The target is a heat shock protein from Puniceibacterium sp. IMCC21224.

Target sequence: MWRALFLCSLMLSACAADETVFSYGAGERTWELQAVNGAPFPAKVALMFPRPGRIEGQGPCNRFSAAQRVPYPWFEAGPLIVTRLSCPDQQAEAQFLDLLSRMELARVDGDRLILSVWDGDELVFILRPDD

Starting minibinder sequence: GLSPRQRREIRAERRELEREMRELAEKARTFPGFTRDERARLLEYISLMYKAALEQFKAEVAAQ

Here is the predicted structure of the unmutated complex.
């Protein structure tokens, strides 16, 4: 009885520790940018949440990462760390990274991840199939 | 578009709605009777409701 209560306490503490979007359906999946404000985006972008509190991704030119520690349904990318490669799509990449840095809300809706501000821009990602 | 006064009114209402949403979301997050899925559905509903409330307020201000 005593040991069972201790184990339950440890399990509850671990389960209750993460309230970020990682634990609400986004974690350990790859999300591909489908649309910005309802229009197809002209470059390939992948977004991932490899563990609680983290964003990682691949733009058309660069890899990027940031912290993401606010609880769902809120979203906040911390300062972005970005590699320094140039490529033909770098302007589209800069546009995406600027948008990502300003997102305030997240919603995971089946195979869609929707990032948005309260009264403006919206990013829609679609789930990449497992490979 | 919108006047400086109208923009100030919208910013003030957004701050109030955001404060309310944070309080309600925190209550939903800490309610012991919900599974993770039930909490997720409620948090999504709360988020959509407050976004809609802001959009309605903006439309009312623009119609003045």
């Amino acid at each position: 009885m005593w040991r069972a209560l201790f184990l339950c306490s440890l399990m509850l503490s671990a389960c209750a520790a993460d309230e970020t979007v990682f634990s609400y359906g986004a974690g350990e999946r790859t999300w591909e940018l489908q649309a910005v404000n309802g229009a197809p985006f002209p470059a390939k972008v992948a977004l991932m949440f490899p563990r609680p509190g983290r964003i990682e991704g691949q733009g058309p030119c660069n890899r990027f990462s940031a912290a993401q520690r606010v609880p769902y349904p809120w979203f906040e990318a911390g300062p972005l760390i970005v590699t320094r490669l140039s490529c033909p799509d770098q302007q589209a990449e800069a546009q995406f990274l600027d948008l990502l840095s300003r997102m305030e809300l997240a919603r995971v809706d089946g195979d869609r991840l929707i990032l948005s501000v309260w009264d403006g821009d919206e990013l829609v990602f679609i789930l990449r199939p497992d490979d | 578009g919108l006047s400086p006064r109208q923009r100030r009114e919208i910013r003030a209402e957004r701050r109030e709605l955001e404060r309310e949403m944070r309080e309600l979301a925190e209550k939903a997050r800490t309610f012991p009777g919900f599974t993770r899925d039930e909490r997720a559905r409620l948090l999504e509903y709360i988020s959509l409701m407050y976004k809609a409330a802001l959009e309605q307020f903006k439309a009312e201000v623009a119609a003045q």

All structures and binding outcomes here were predicted by computation, and none was measured in an assay.

## Mutant 1

Glu44→Gln and Lys51→Trp, both in the binder's second helix, were predicted to diminish binding sharply. In the starting template, Glu44 hydrogen-bonded to the target's Tyr72 and lay against Arg107, while Lys51 reached the target's Leu105 and Ser116. The mutant could not be placed reliably, so the contacts could not show which swap mattered.

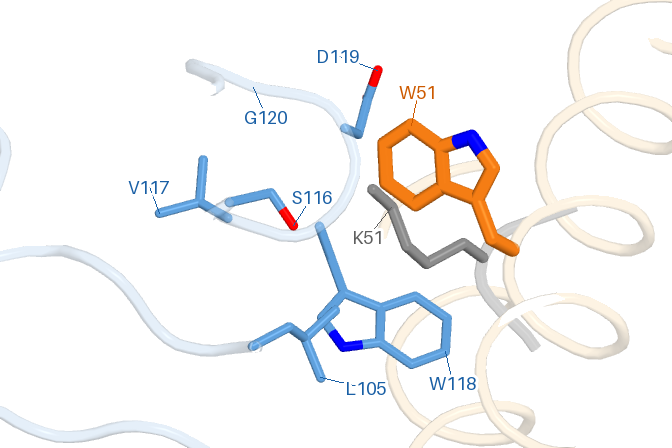
Lys51→Trp near the target's Leu105, Ser116 and Trp118, with the old side chain gray, the new one orange and target residues blue. Only one of the repeated predictions is pictured each time, with dashes for its possible hydrogen bonds; the discussion ignores those that don't recur across predictions.

## Mutant 2

Glu18→Lys, in the first helix, was predicted to boost binding. Like the glutamate, the lysine rested on the target's Trp118, but it also formed a salt bridge with the target's Glu104, which the binder's Arg14 gave up. Lysine probably suited the spot because its hydrocarbon stem can cover a ring while its positive tip meets an acid. This mutant became the template.

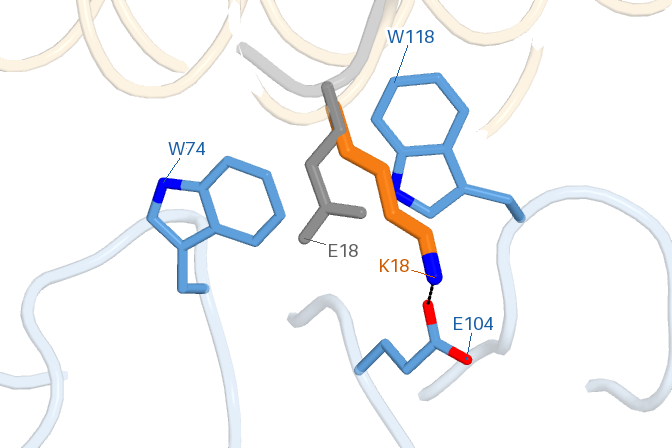
Glu18→Lys with the target's Trp74, Glu104 and Trp118.

## Mutant 3

With Pro4→Ala and Arg36→Glu, predicted affinity was much lower. Pro4 had made no lasting contact, whereas Arg36, in the second helix, had touched the target's Tyr24 and hydrogen-bonded to the Ser23 backbone. No dependable pose emerged. An acid may have been unwelcome near the target's Asp18 and Glu19, though neither swap was tested alone.

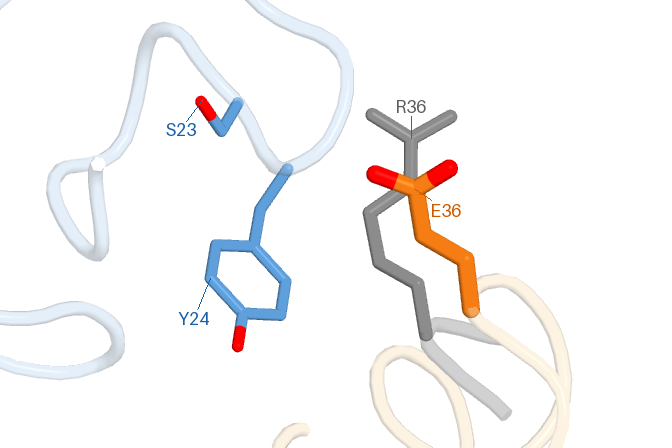
Arg36→Glu beside the target's Ser23 and Tyr24.

## Mutant 4

Arg36→Tyr, Leu43→Ile and Leu48→His, all in the second helix, scored far below the template. Tyr36 stayed on the target's Tyr24 but lacked the bond to Ser23. Leu43 had spanned the target's Tyr24, Tyr72 and Pro73, yet Ile43 reached only the proline, and His48 let go of the target's Arg107. The binder shifted, and thinner packing plausibly contributed to the decline.

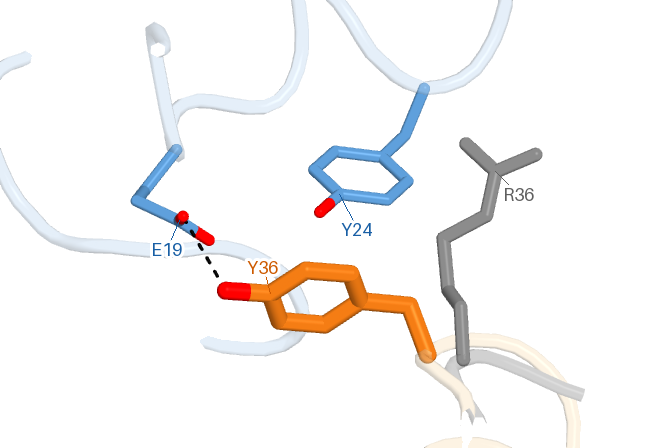
Arg36→Tyr near the target's Glu19 and Tyr24, with the template superimposed on the mutant's pose.

## Mutant 5

On its own, Arg29→Asn in the first helix was predicted to be strongly deleterious. The arginine had lain against the target's Glu19 and Pro71 and hydrogen-bonded to the Tyr72 backbone. Without it, the binder's position was uncertain, suggesting that this template relied on the long side chain to tie those loops to the helix.

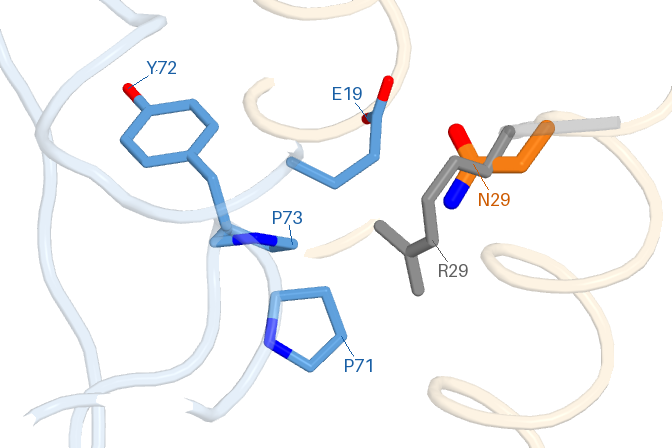
Arg29→Asn near the target's Glu19, Pro71 and Tyr72, with the mutant superimposed on the template's pose.

## Mutant 6

After Lys18→Met and Leu54→His, the modelled interface deteriorated markedly. Met18 touched the target's Trp74 and Trp118 but, being uncharged, could not pair with Glu104. In the second helix, His54 kept leucine's contact with Trp118 and lost that with the target's Asp119. The binder's Glu44 also left the target's Tyr72, so several losses may have added up.

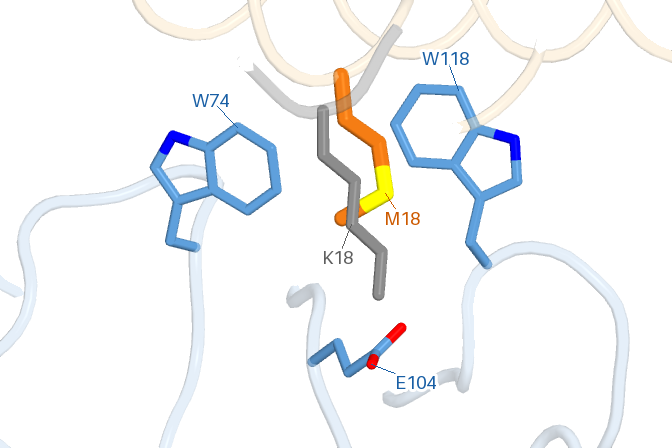
Lys18→Met with the target's Trp74, Glu104 and Trp118.

## Mutant 7

Arg14→Lys, Lys18→Leu and Tyr50→Phe together were predicted to diminish binding greatly. Lys14 preserved the salt bridge to the target's Asp119, and Phe50 still lay on Trp118. Leu18 met both of the target's nearby tryptophans but gave up Glu104. As in mutant 6, hydrophobic contact at position 18 seemed a poor substitute for charge, although the swap was not isolated.

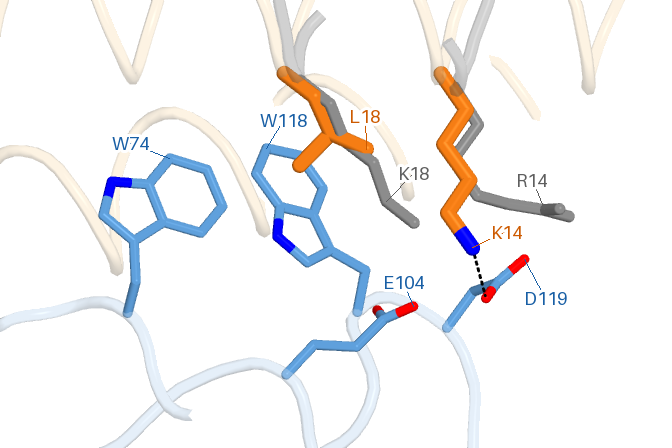
Lys18→Leu and Arg14→Lys with the target's Trp74, Glu104, Trp118 and Asp119.

## Mutant 8

Lys18→Glu, Met21→Lys and Arg36→Glu were predicted to be roughly neutral. The binder adopted a different pose, in which none of the swapped residues held on to the target; Met21, in the first helix, had previously touched the target's Trp74 and Trp118. The result therefore said little about what the original arrangement tolerated, and the template was kept.

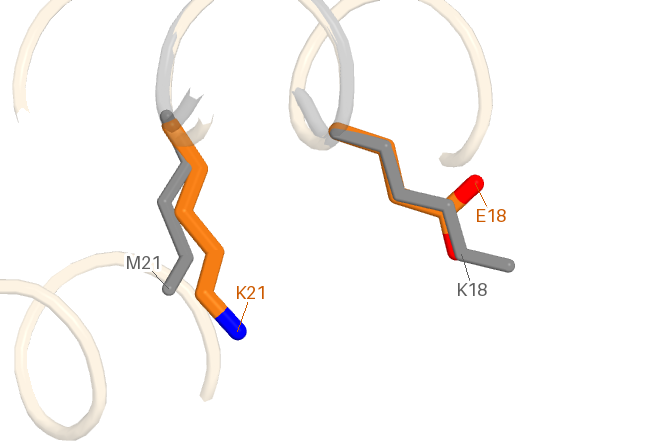
Met21→Lys and Lys18→Glu, with the template superimposed on the mutant's pose and no target residue near enough to draw.

## Mutant 9

Predicted affinity was higher with Ala40→Gly and Lys51→Val, both in the second helix. Ala40 had rested on the target's Tyr24, which glycine only grazed. Val51 retained the target's Trp118 while giving up Leu105 and Ser116. Elsewhere, the binder's Lys18 gained the target's Trp74 and its Arg36 and Arg39 made new contacts with Tyr24, although its Glu44 left Tyr72. Smaller side chains may have let the helices settle more favorably. Both swaps entered the template.

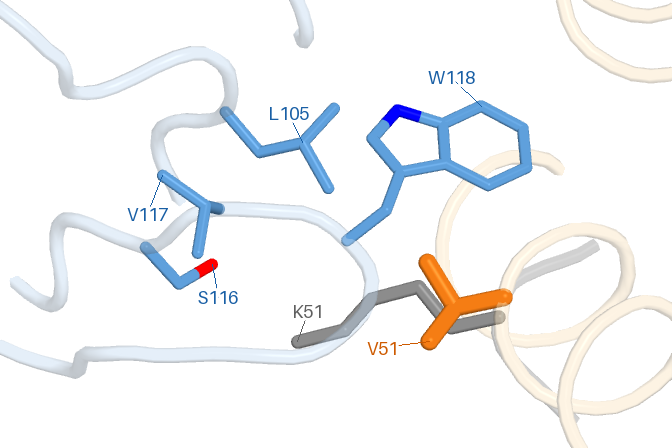
Lys51→Val beside the target's Leu105, Ser116 and Trp118.

## Mutant 10

The combination of Arg14→Lys, Arg36→Phe and Val51→Trp scored well below the template. Lys14 traded the salt bridge with the target's Asp119 for contacts with Trp118. Phe36 lay against the target's Ser23 and Tyr24 but, lacking a polar group, lost arginine's bonds to the Asp18 backbone, Glu19 and Tyr24. Trp51 merely brushed the target, so its bulk apparently bought little in return for these polar losses.

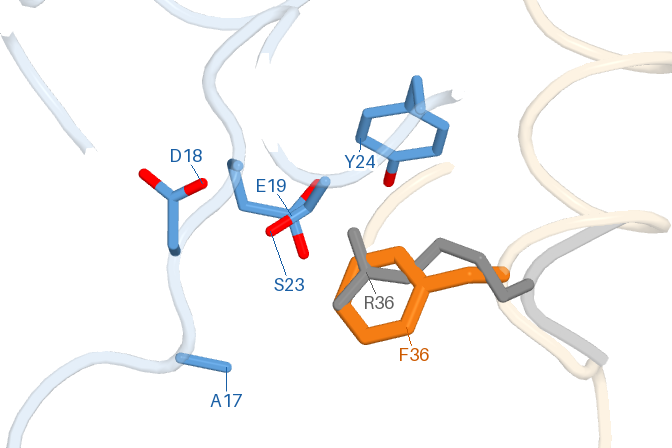
Arg36→Phe with the target's Asp18, Glu19, Ser23 and Tyr24.

## Mutant 11

Arg14→Gln, Arg36→Asp and Ser47→Asn were predicted to be highly deleterious. The swaps removed the arginines that had paired with the target's Asp119 and Glu19, and enlarged a second-helix residue lying against the target's Pro73. Lost charge pairing was a plausible cause, but no trustworthy pose was available to check it.

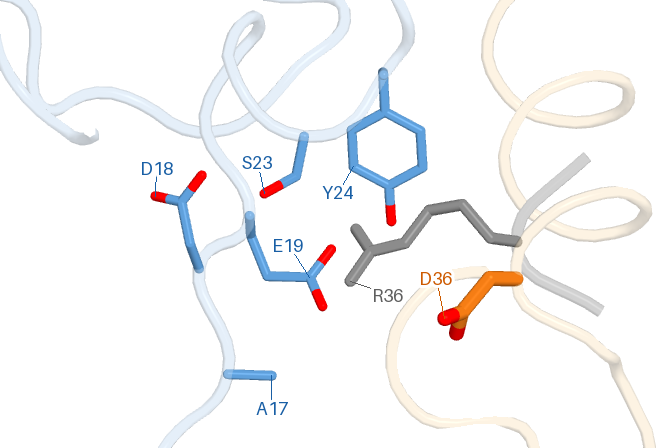
Arg36→Asp near the target's Asp18, Glu19 and Tyr24.

## Mutant 12

The modelled interface deteriorated substantially with Ala25→Met and Glu44→Arg. In the first helix, Ala25 had just grazed the target's Trp74, whereas Met25 pressed on Pro73. Arg44 exchanged a salt bridge with the target's Arg107 for one with Asp109 and hydrogen-bonded to the Val108 backbone. These contacts did not explain so large a drop.

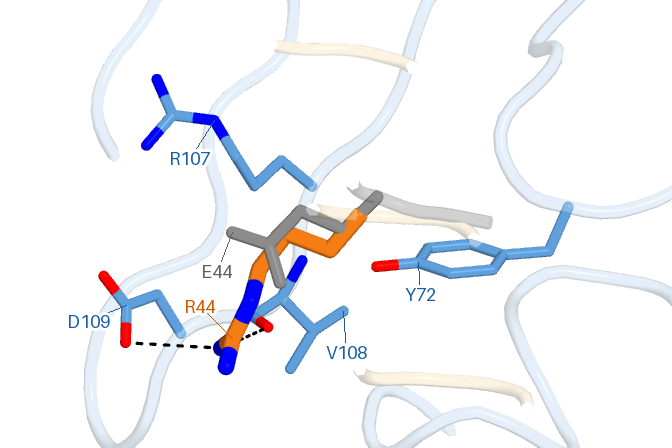
Glu44→Arg with the target's Arg107, Val108 and Asp109.

## Mutant 13

Lys18→Glu, Ser47→Glu and Ala62→Leu gave a lower predicted affinity. Glu47 formed a salt bridge with the target's Arg107, and position 62 stayed out of the interface. However, Glu18 lost the target's Glu104 and Trp118, and as the pose shifted, the binder's Leu17 and Met21 also left Trp118. The new bridge apparently could not offset the loosened first helix.

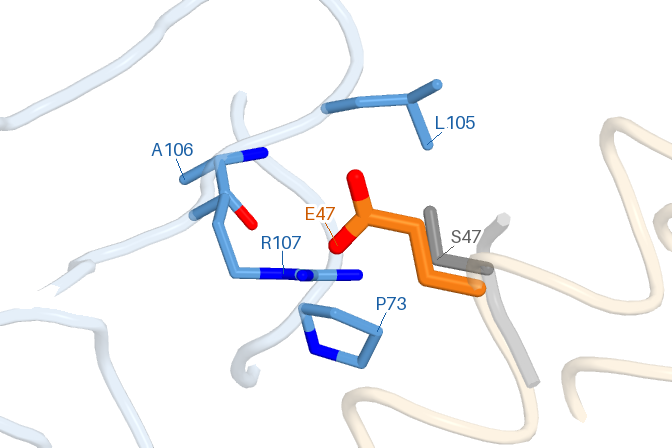
Ser47→Glu beside the target's Pro73, Leu105 and Arg107.

## Mutant 14

Leu48→Glu alone was predicted to be about neutral. Where leucine had leaned on the target's Arg107, glutamate formed a salt bridge. The binder's Glu44 surrendered its own bridge to that arginine and returned to the target's Tyr72, so the charge pair seemed simply to have moved. The template stayed unchanged.

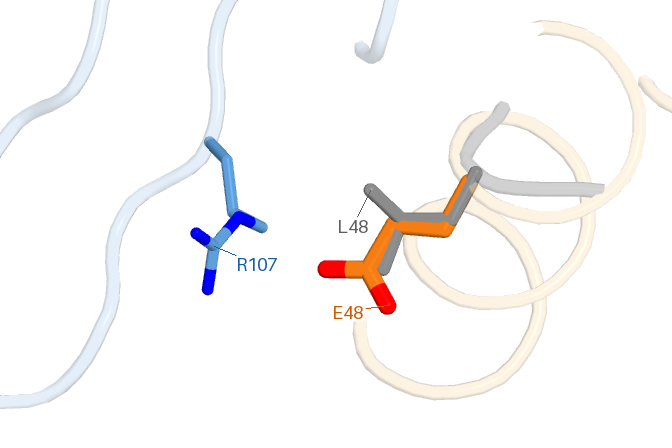
Leu48→Glu next to the target's Arg107.

## Mutant 15

Arg14→Lys with Glu44→Arg scored about level with the template and was not carried forward. Lys14 kept the salt bridge to the target's Asp119, while Arg44 lost the one to Arg107 but touched Asp109 and bonded to the Val108 backbone. Arginine was thus tolerable at position 44, which cast suspicion on Met25 in mutant 12 without proving it responsible.

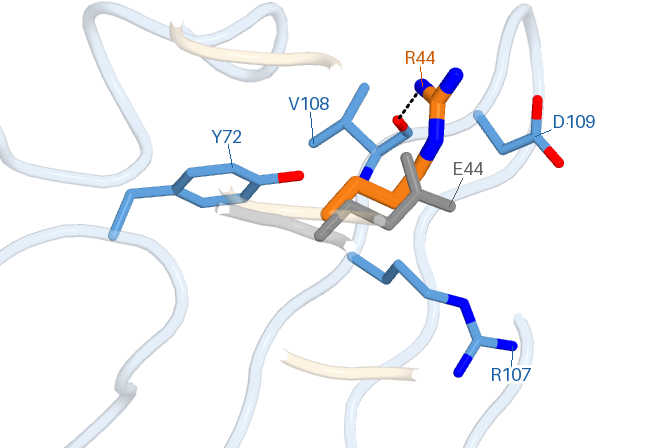
Glu44→Arg near the target's Arg107, Val108 and Asp109.

## Mutant 16

Arg29→Asn, Arg36→Tyr and Glu44→Asp were predicted to be beneficial. Asn29 replaced a salt bridge to the target's Glu19 with a hydrogen bond and kept the bond to the Tyr72 backbone. Tyr36 also gave up a bridge to Glu19, but lay against the target's Ser23 and Tyr24 and still bonded to the Asp18 backbone, as Phe36 had not. Asp44 exchanged the bridge to the target's Arg107 for a hydrogen bond to Tyr72.

Asn29 alone and Tyr36 in other company had fared badly on an earlier template, so their value probably depended on the surrounding residues. All three swaps were kept.

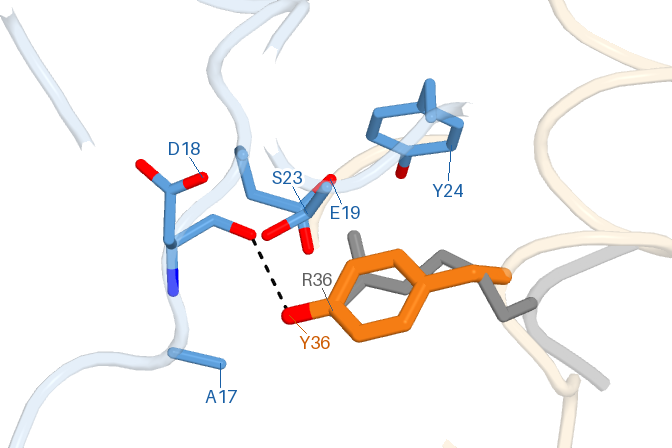
Arg36→Tyr with the target's Asp18, Glu19, Ser23 and Tyr24.

## What the predictions favored

Mutant 16 was the best design overall, with a confidently modelled interface and a predicted affinity far above that of the start. It carried Glu18→Lys, Arg29→Asn, Arg36→Tyr, Ala40→Gly, Glu44→Asp and Lys51→Val.

Final sequence: GLSPRQRREIRAERRELKREMRELAEKANTFPGFTYDERGRLLDYISLMYVAALEQFKAEVAAQ

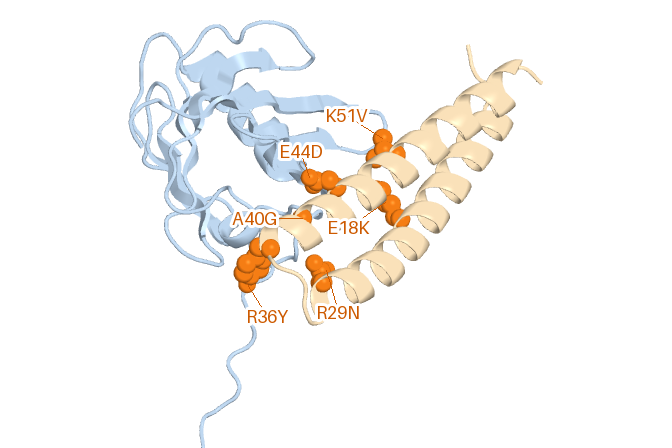
The final complex, with the target pale blue, the binder pale orange and side chains that differ from the start as orange spheres.

The predictions favored a binder that surrounded the target's Trp118 with hydrophobic or aromatic side chains, here Leu17, Met21, Tyr50, Val51 and Leu54. Beside these, positive binder residues met the target's acids: Arg14 and Lys58 paired with Asp119, and Lys18 with Glu104. Lys18 was the only swap predicted to help in isolation.

Around the target's Asp18, Glu19, Tyr24 and Tyr72, the models favored hydrogen bonding combined with close packing. The binder's Asn29, Tyr36 and Asp44 supplied this as a set, on a template with small Gly40, alongside Arg39 bridging to the target's Glu19 and Leu43 covering its Tyr24, Tyr72 and Pro73. An extra acid facing the target's Arg107 brought no predicted gain.

In this pose, the predictions argued against an uncharged or acidic residue at binder position 18, an acid or phenylalanine at 36, and bulky residues at 25 or 51, though each warning came from combined swaps. They also argued against shortening Arg29 without other changes to support it.